A lone arginine stands among the alanines and acidic residues of a mostly helical patch on 6-carboxy-5,6,7,8-tetrahydropterin synthase, the bacterial enzyme targeted here. The binder is a 125-residue nanobody. All the structures and binding effects that follow come from computation, with none measured in the laboratory.

The target's sequence is: MGTYLVSAEASFSAAHTLAGVDRCDRMHGHDWRIRLTVEVPEDKVGATGMAVDFRTVEALAAEAVADFDHRLLNELEAFKGVSPTAERVALEVSRRVRDRLEAALPEARLYEVEVWETPTYRVVYRP

The starting nanobody is: QVQLQESGGGLVQAGGSLRLSCAASGRNSNLGTMGWFRQAPGKEREFVAAIIIPFGNTKYVDSVKGRFTISRDNSKNTVYLEMNSLKPEDTAVYYCGASRIDLKNSSLTKGYSYWGQGTQVTVSS

This is the structural model for those sequences.
């Protein structure tokens, strides 16, 4: 039995510092991008249709990062006490999406979250 | 960010009516779902009613069907809960919730990303 992977992206501009234990606190900013992928079993699609509205996946992605934009990520409650690395951003986005998924897309499961800190550096989190 | 402000709560005698309002403000106000939940002392927050903002379809918990009506204004930034034939068991803090998503399971609290501070409704016998 096959599955469909349905993806949508969101972006935000945010700064962070990565030297939580180092003495050198160098703030730097990025234009971040995420890609959210959900998985839908093919038997949930039916013979003729779409299992998932792309706009709902877009909204899930956008809501998951809405409070990150134009912020120093270190100041957000979600990253209190940790350096907000791309890995930790991916994990937090995953947690937020999973919390909402039953309400938003009950036939889907979270497949992965991809985070681009720069155009070429990405992290992928698979729950 | 979306900010929600409830109003219209108060004390009313059993059989009476109240109208609750929830105004959404902030940038980028294209909401998908707004809903009402309530929490009585010692109980968990429970679903009351929801409306899918672009399309207007509604959902209610069985205990309020026929008595409560959720609606939205033309701006789609304010929703109302018209509460008629109120009973003492309707006594609770009523919370407005919102999501940018057209929620398939709009009765689930976890689907809502924005919440108001709540408004007290007290129904005396």
């Amino acid at each position: 039995m096959g599955t469909y992977l349905v993806s949508a992206e969101a972006s935000f501009s945010a700064a962070h510092t990565l030297a939580g234990v180092d003495r050198c606190d160098r703030m730097h900013g990025h234009d971040w991008r995420i890609r959210l992928t959900v998985e839908v079993p093919e038997d949930k699609v039916g013979a003729t249709g779409m299992a998932v509205d792309f706009r709902t996946v877009e909204a899930l992605a956008a809501e998951a990062v809405a409070d990150f934009d134009h912020r120093l990520l270190n100041e957000l409650e979600a990253f209190k006490g940790v350096s907000p690395t791309a890995e930790r951003v991916a994990l937090e986005v995953s947690r937020r999406v999973r919390d909402r998924l039953e309400a938003a897309l009950p036939e889907a499961r979270l497949y992965e979250v991809e985070v681009w800190e720069t155009p070429t550096y990405r992290v992928v989190y698979r729950p | 960010q979306v900010q929600l402000q409830e109003s219209g709560g108060g004390l009313v005698q059993a059989g009476g009516s109240l109208r609750l309002s929830c105004a959404a403000s902030g940038r980028n106000s294209n909401l998908g779902t707004m809903g009402w939940f309530r929490q009585a002392p010692g109980k968990e927050r429970e679903f009351v009613a929801a409306i899918i903002i672009p399309f207007g379809n509604t959902k209610y918990v069985d205990s309020v069907k026929g008595r409560f009506t959720i609606s939205r204004d033309n701006s789609k930034n304010t929703v109302y809960l018209e509460m008629n034939s109120l009973k003492p068991e309707d006594t609770a803090v009523y919370y407005c919730g919102a999501s940018r998503i057209d929620l398939k399971n709009s009765s689930l609290t976890k689907g809502y990303s924005y919440w108001g501070q709540g408004t007290q409704v007290t129904v005396s016998s």

Numbering runs sequentially along each chain, with no antibody scheme. The nanobody initially uses its CDR3 loop to reach the target's helical residues from Ala59 to Glu63 and from Asp99 to Ala104, along with Pro106 in the following loop. Every swap is made in the nanobody, and each variant is compared with the baseline, the best design so far.

What happens on changing arginine 100 to phenylalanine in CDR3? The variant is predicted to bind far more weakly. The arginine lies against the target's Glu63, with a backbone hydrogen bond between them, whereas the variant has no reliable placement. Losing a positive charge beside an acid might matter, but the contacts do not establish a cause.

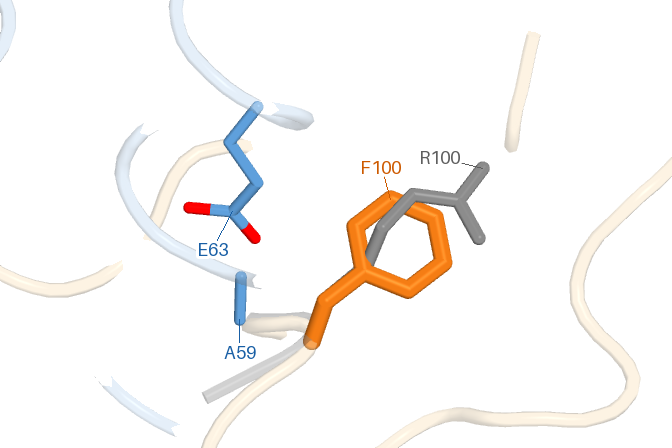
Arginine 100 to phenylalanine, overlaid on the baseline pose near target Ala59 and Glu63, with the old side chain gray, the new one orange and target residues blue. Here and below, any dashes link polar atoms that lie close in one sampled model; only those that persist from model to model count as bonds in the text.

How does lysine 110 to histidine, also in CDR3, fare? It underperforms badly in silico. The lysine only grazes the target's Asp99 and Arg100, yet the variant finds no dependable pose. Histidine is shorter and mostly neutral, so it may suit this partly acidic surface less well.

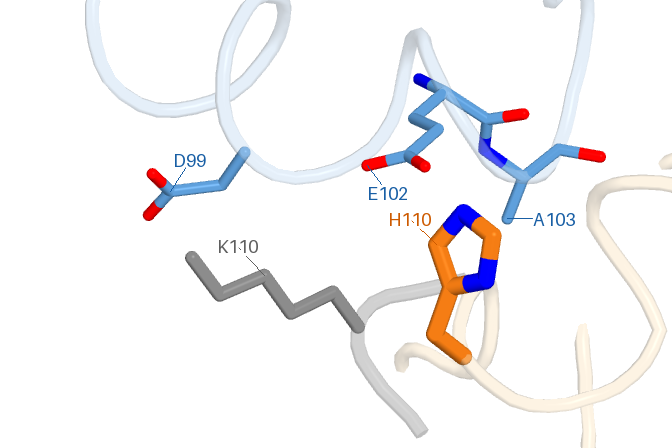
Lysine 110 to histidine, overlaid on the baseline pose near target Asp99, Glu102 and Ala103.

What about lysine 104 to leucine? The predicted effect is negative. Leucine keeps the backbone hydrogen bond to the target's Ala103 and the contact with its Pro106, adding a backbone bond to its Ala104 and contact with its Leu105. Nanobody Lys110 also gains a salt bridge to target Glu102. However, nanobody Arg100 lets go of target Glu63, suggesting that gains at one end of the loop cost an anchor at the other.

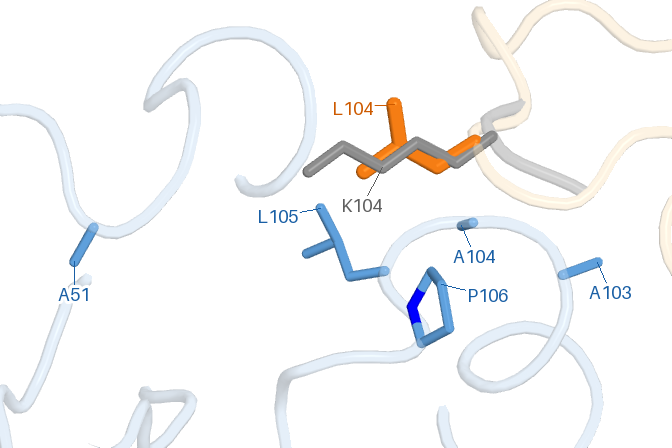
Lysine 104 to leucine, with target Ala103, Ala104, Leu105 and Pro106.

What follows from asparagine 105 to arginine? Predicted binding is much weaker. The asparagine hydrogen-bonds to the backbone of the target's Glu102, pairs backbone to backbone with its Ala103, and touches its Pro106. No trustworthy pose emerges with arginine, which is probably too long to reproduce that close fit at the helix end.

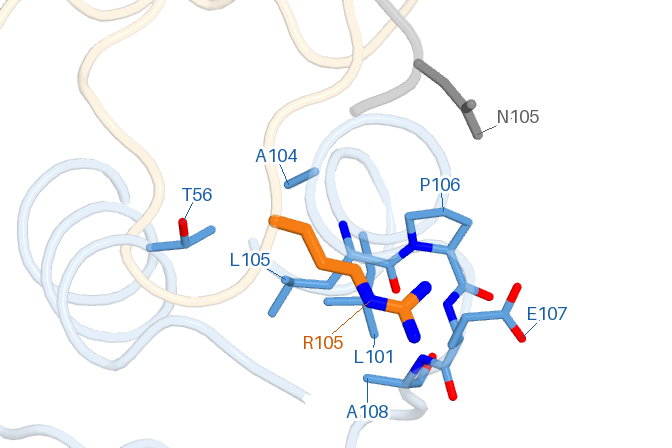
Asparagine 105 to arginine, overlaid on the baseline pose near target Ala104, Pro106 and Glu107.

What does serine 106 to proline do? This variant outperforms the baseline in silico and replaces it. Neither residue touches the target consistently, but nanobody Lys104 gains contact with target Ala104. Proline restricts the backbone and may hold CDR3 in a useful shape.

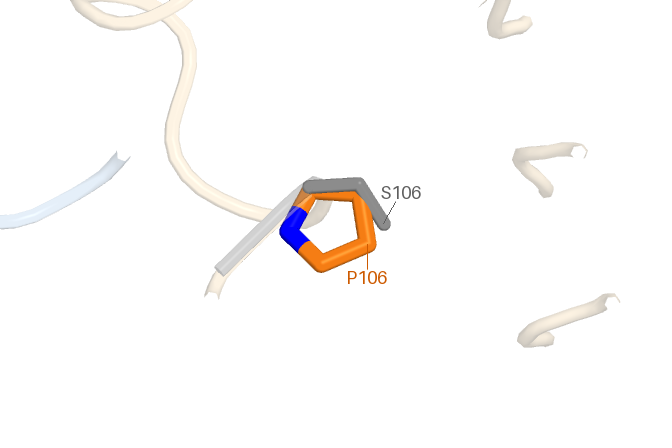
Serine 106 to proline, with no target residue near enough to draw.

With Pro106 in place, what comes of leucine 103 to tyrosine plus glycine 111 to proline? The predicted effect is strongly negative. In the baseline, the leucine rests on the target's Ala103 and Ala104, and the glycine makes a backbone hydrogen bond to its Arg100. The variant cannot be placed with confidence. Either the bulkier ring or the constrained backbone could be responsible.

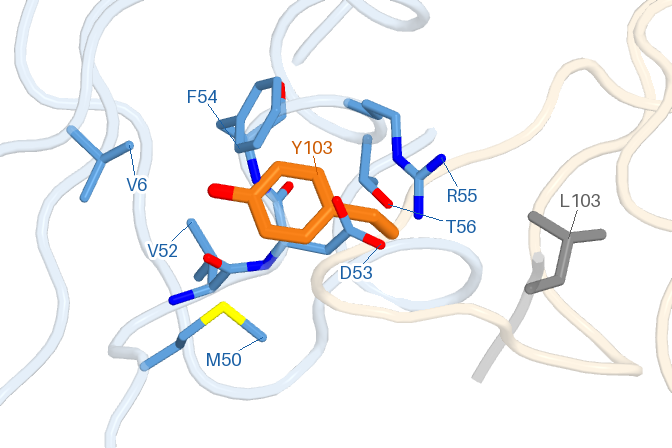
Leucine 103 to tyrosine, overlaid on the baseline pose near target Phe54, Arg55 and Thr56.

How do asparagine 105 to aspartate and lysine 110 to arginine work together? The variant is predicted to bind more weakly. Arg110 adds a salt bridge to the target's Asp99, and nanobody Ser99 gains a hydrogen bond to its Glu63. Asp105 keeps the backbone pairing with target Ala103 but loses its packing there and the bond to target Glu102. Aspartate lacks asparagine's side-chain hydrogen donor, a plausible cost, though the swaps cannot be separated.

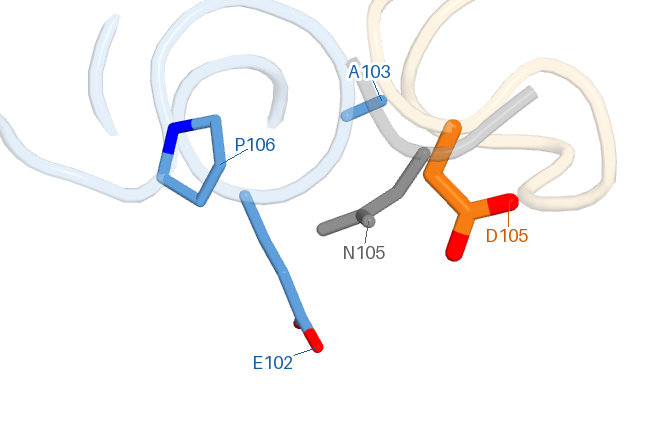
Asparagine 105 to aspartate, with target Glu102, Ala103 and Pro106.

And lysine 104 to arginine with asparagine 105 to threonine? The pair underperforms by a wide margin in silico. Arginine preserves the lysine's contacts, including a salt bridge to the target's Glu107. Threonine keeps only the backbone pairing with target Ala103, and the nanobody shifts position. Suspicion falls on the missing asparagine amide, although neither swap is tested alone.

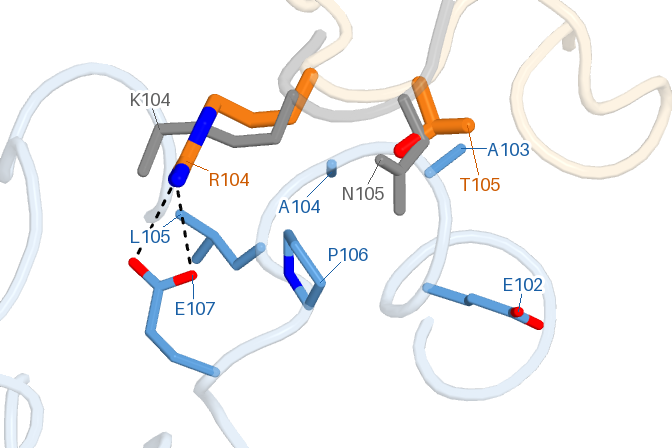
Lysine 104 to arginine and asparagine 105 to threonine, with target residues Glu102 through Glu107.

What is the effect of arginine 100 to tryptophan? The variant is predicted to bind more tightly and becomes the baseline. Tryptophan keeps the backbone bond to the target's Glu63 and extends the contact to its Ala62 and Ala66. Nanobody Lys110 gains a backbone bond to target Arg100, while nanobody Lys104 leaves target Ala104.

Positive charge is evidently dispensable here, but phenylalanine's result shows that a ring alone is no guarantee. The larger indole may cover the small alanines better, although this baseline also differs by carrying Pro106.

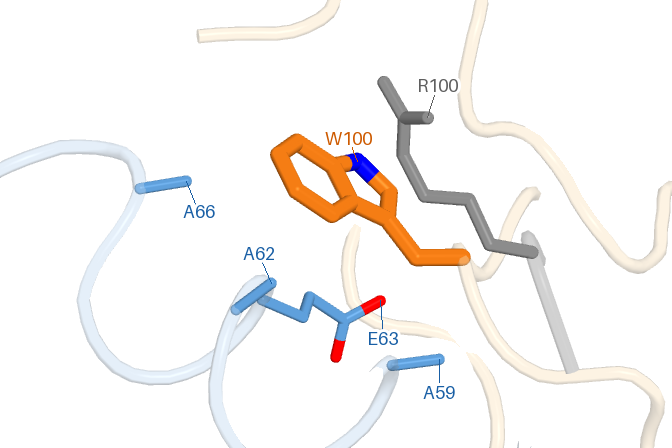
Arginine 100 to tryptophan, with target Ala59, Ala62, Glu63 and Ala66.

Where does leucine 103 to lysine, combined with tyrosine 112 to phenylalanine, lead? To much weaker predicted binding, with no credible pose. The leucine covers the target's Ala103 and Ala104, while the tyrosine merely brushes its Arg100. Putting a charge on two methyl groups seems the likelier problem, but the lost hydroxyl cannot be excluded.

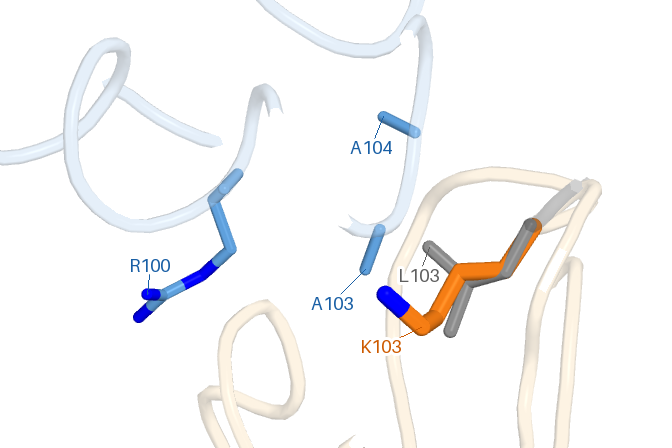
Leucine 103 to lysine, overlaid on the baseline pose near target Arg100, Ala103 and Ala104.

What of isoleucine 101 to leucine alongside asparagine 105 to isoleucine? The predicted effect is large and negative, and the placement is unreliable. Ile101 sits against the target's Ala59, Leu60 and Ala104, where different branching could fit less well. Isoleucine at 105 also has no side-chain donor for the backbone of target Glu102. Either change might account for the result.

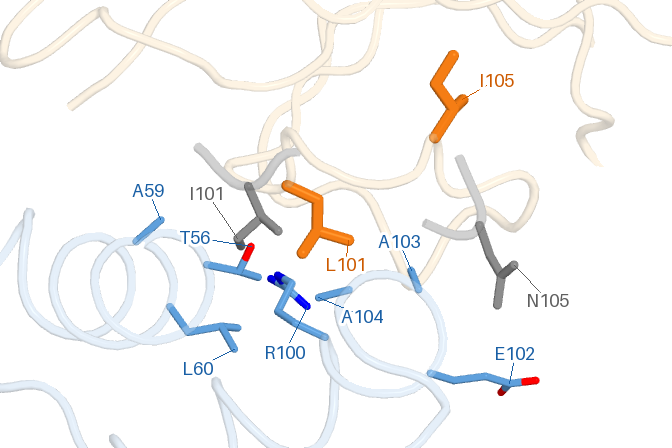
Isoleucine 101 to leucine and asparagine 105 to isoleucine, overlaid on the baseline pose near target Ala59, Leu60, Glu102 and Ala104.

How does asparagine 57 to serine, in CDR2, compare? Predicted binding is about the same, so the baseline stays. Neither side chain makes lasting contact with the target.

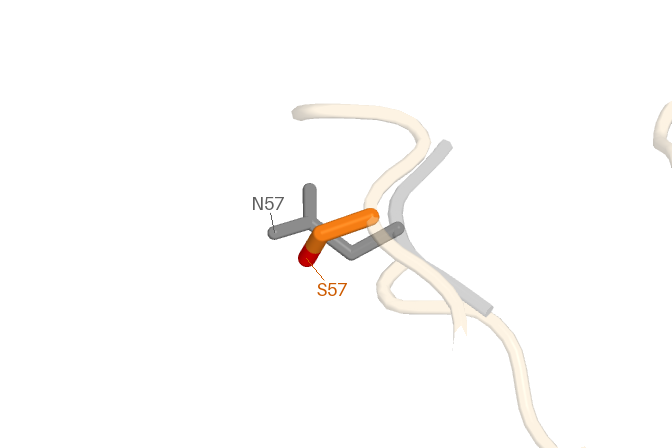
Asparagine 57 to serine, with no target residue within drawing range.

What results from leucine 103 to asparagine with lysine 110 to arginine? The variant underperforms severely in silico and has no convincing pose. The leucine's contact with the target's Ala103 and Ala104 and the lysine's backbone bond to its Arg100 are both at stake. An earlier variant with Arg110 still docked, which points tentatively to the polar asparagine as a poor partner for alanines.

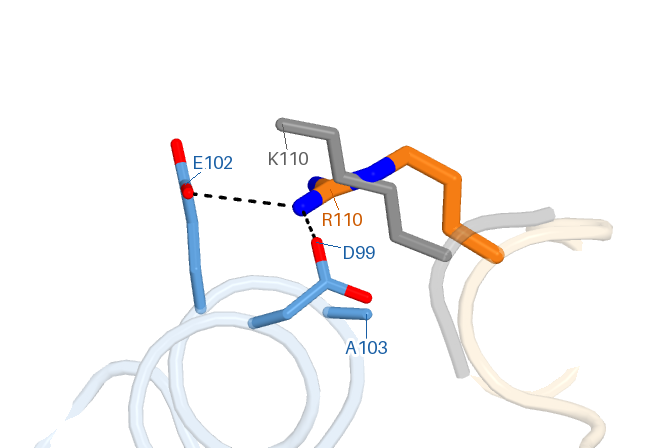
Lysine 110 to arginine, overlaid on the baseline pose near target Asp99, Glu102 and Ala103.

What do serine 99 to threonine and aspartate 102 to valine bring? The predicted effect is positive, and both are carried forward. Thr99 hydrogen-bonds to the target's Glu63, which the serine only skimmed. Val102, like the aspartate, hardly meets the target, but it removes a negative charge facing an acid-rich site. Nanobody Ile101 gains contact with target Arg100, and nanobody Lys104 with target Glu107. Both new residues are beta-branched and might steady the loop, but neither can take the credit alone.

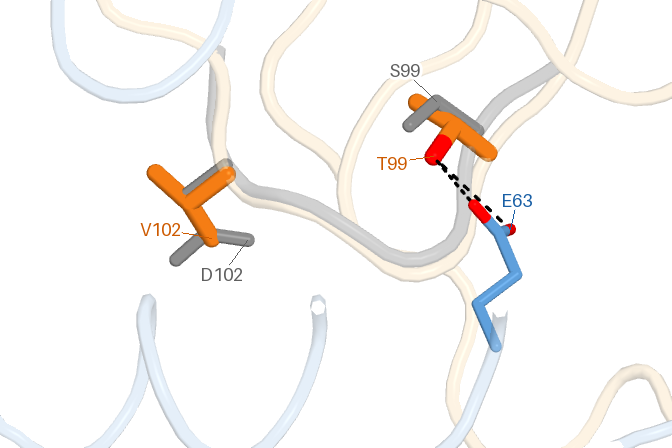
Serine 99 to threonine and aspartate 102 to valine, with target Glu63.

What happens with glycine 32 to asparagine in CDR1? The variant performs about level with the baseline in silico and is not kept. Neither residue engages the target steadily, and nanobody Lys104 loses its packing against target Glu107 at little apparent cost.

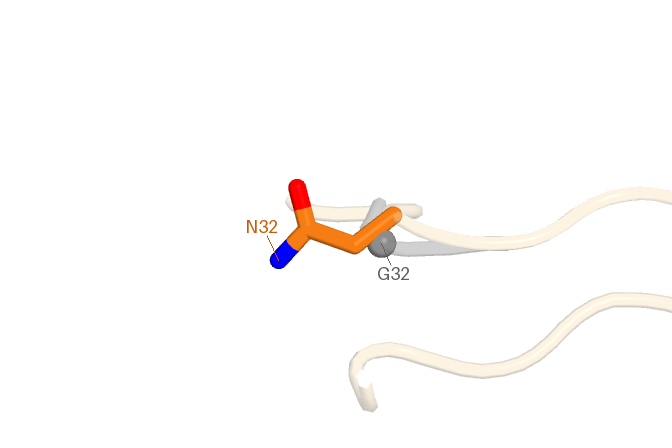
Glycine 32 to asparagine, with no target residue close enough to show.

How does glycine 111 to aspartate turn out? It is predicted to bind far more weakly. The glycine lightly touches the target's Arg100 and Ala103, whereas aspartate forms a salt bridge and a backbone bond with that arginine. Nanobody Thr99 also bonds to it, and nanobody Phe55 meets target Arg55. Yet Trp100 loses its backbone bond to target Glu63, and Leu103 leaves both target alanines. Accommodating the new side chain seems to pull the loop off more valuable contacts.

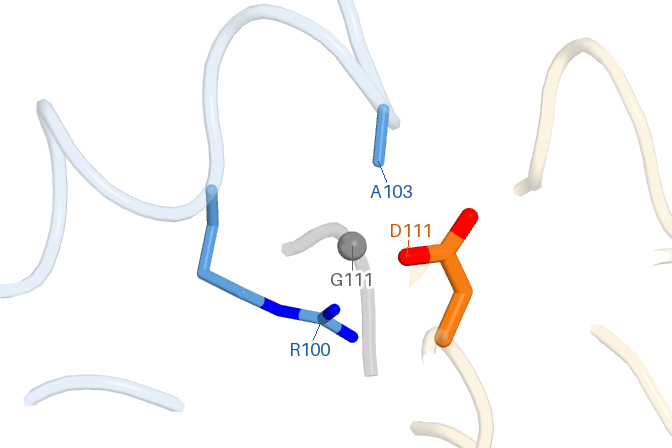
Glycine 111 to aspartate, with target Arg100 and Ala103.

The best design combines serine 99 to threonine, arginine 100 to tryptophan, aspartate 102 to valine and serine 106 to proline. It is predicted to bind far more tightly than the start, with a confidently modelled interface.

Its sequence is: QVQLQESGGGLVQAGGSLRLSCAASGRNSNLGTMGWFRQAPGKEREFVAAIIIPFGNTKYVDSVKGRFTISRDNSKNTVYLEMNSLKPEDTAVYYCGATWIVLKNPSLTKGYSYWGQGTQVTVSS

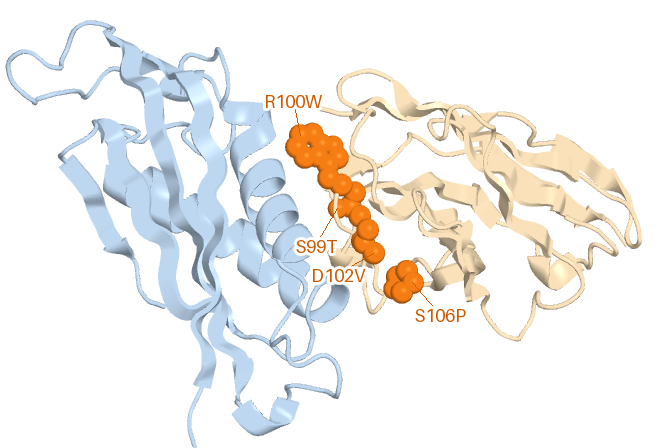
The final complex, with the target pale blue, the nanobody pale orange and the changed side chains as orange spheres.

The predictions favor a binder that holds both helical stretches at once. Around the target's Glu63, they favor tryptophan at nanobody position 100 to cover target Ala62 and Ala66, with hydroxyl groups at 99 and 113 bonding to the glutamate. Nanobody Ile101 and Leu103 supply aliphatic cover for the target's Ala59, Leu60, Ala103 and Ala104. At the helix end, the favored arrangement has nanobody Asn105 bonding to the target backbone and Lys104 reaching target Glu107. Within the loop, the predictions favor proline at 106, lysine at 110 and glycine at 111, with valine at 102 accompanying Thr99.

They argue against phenylalanine at 100, histidine at 110 and replacing Asn105, and, on evidence from paired swaps only, against polar or bulkier residues at 103. They also warn against adding a salt bridge at the expense of the hold on the target's Glu63 and its alanines.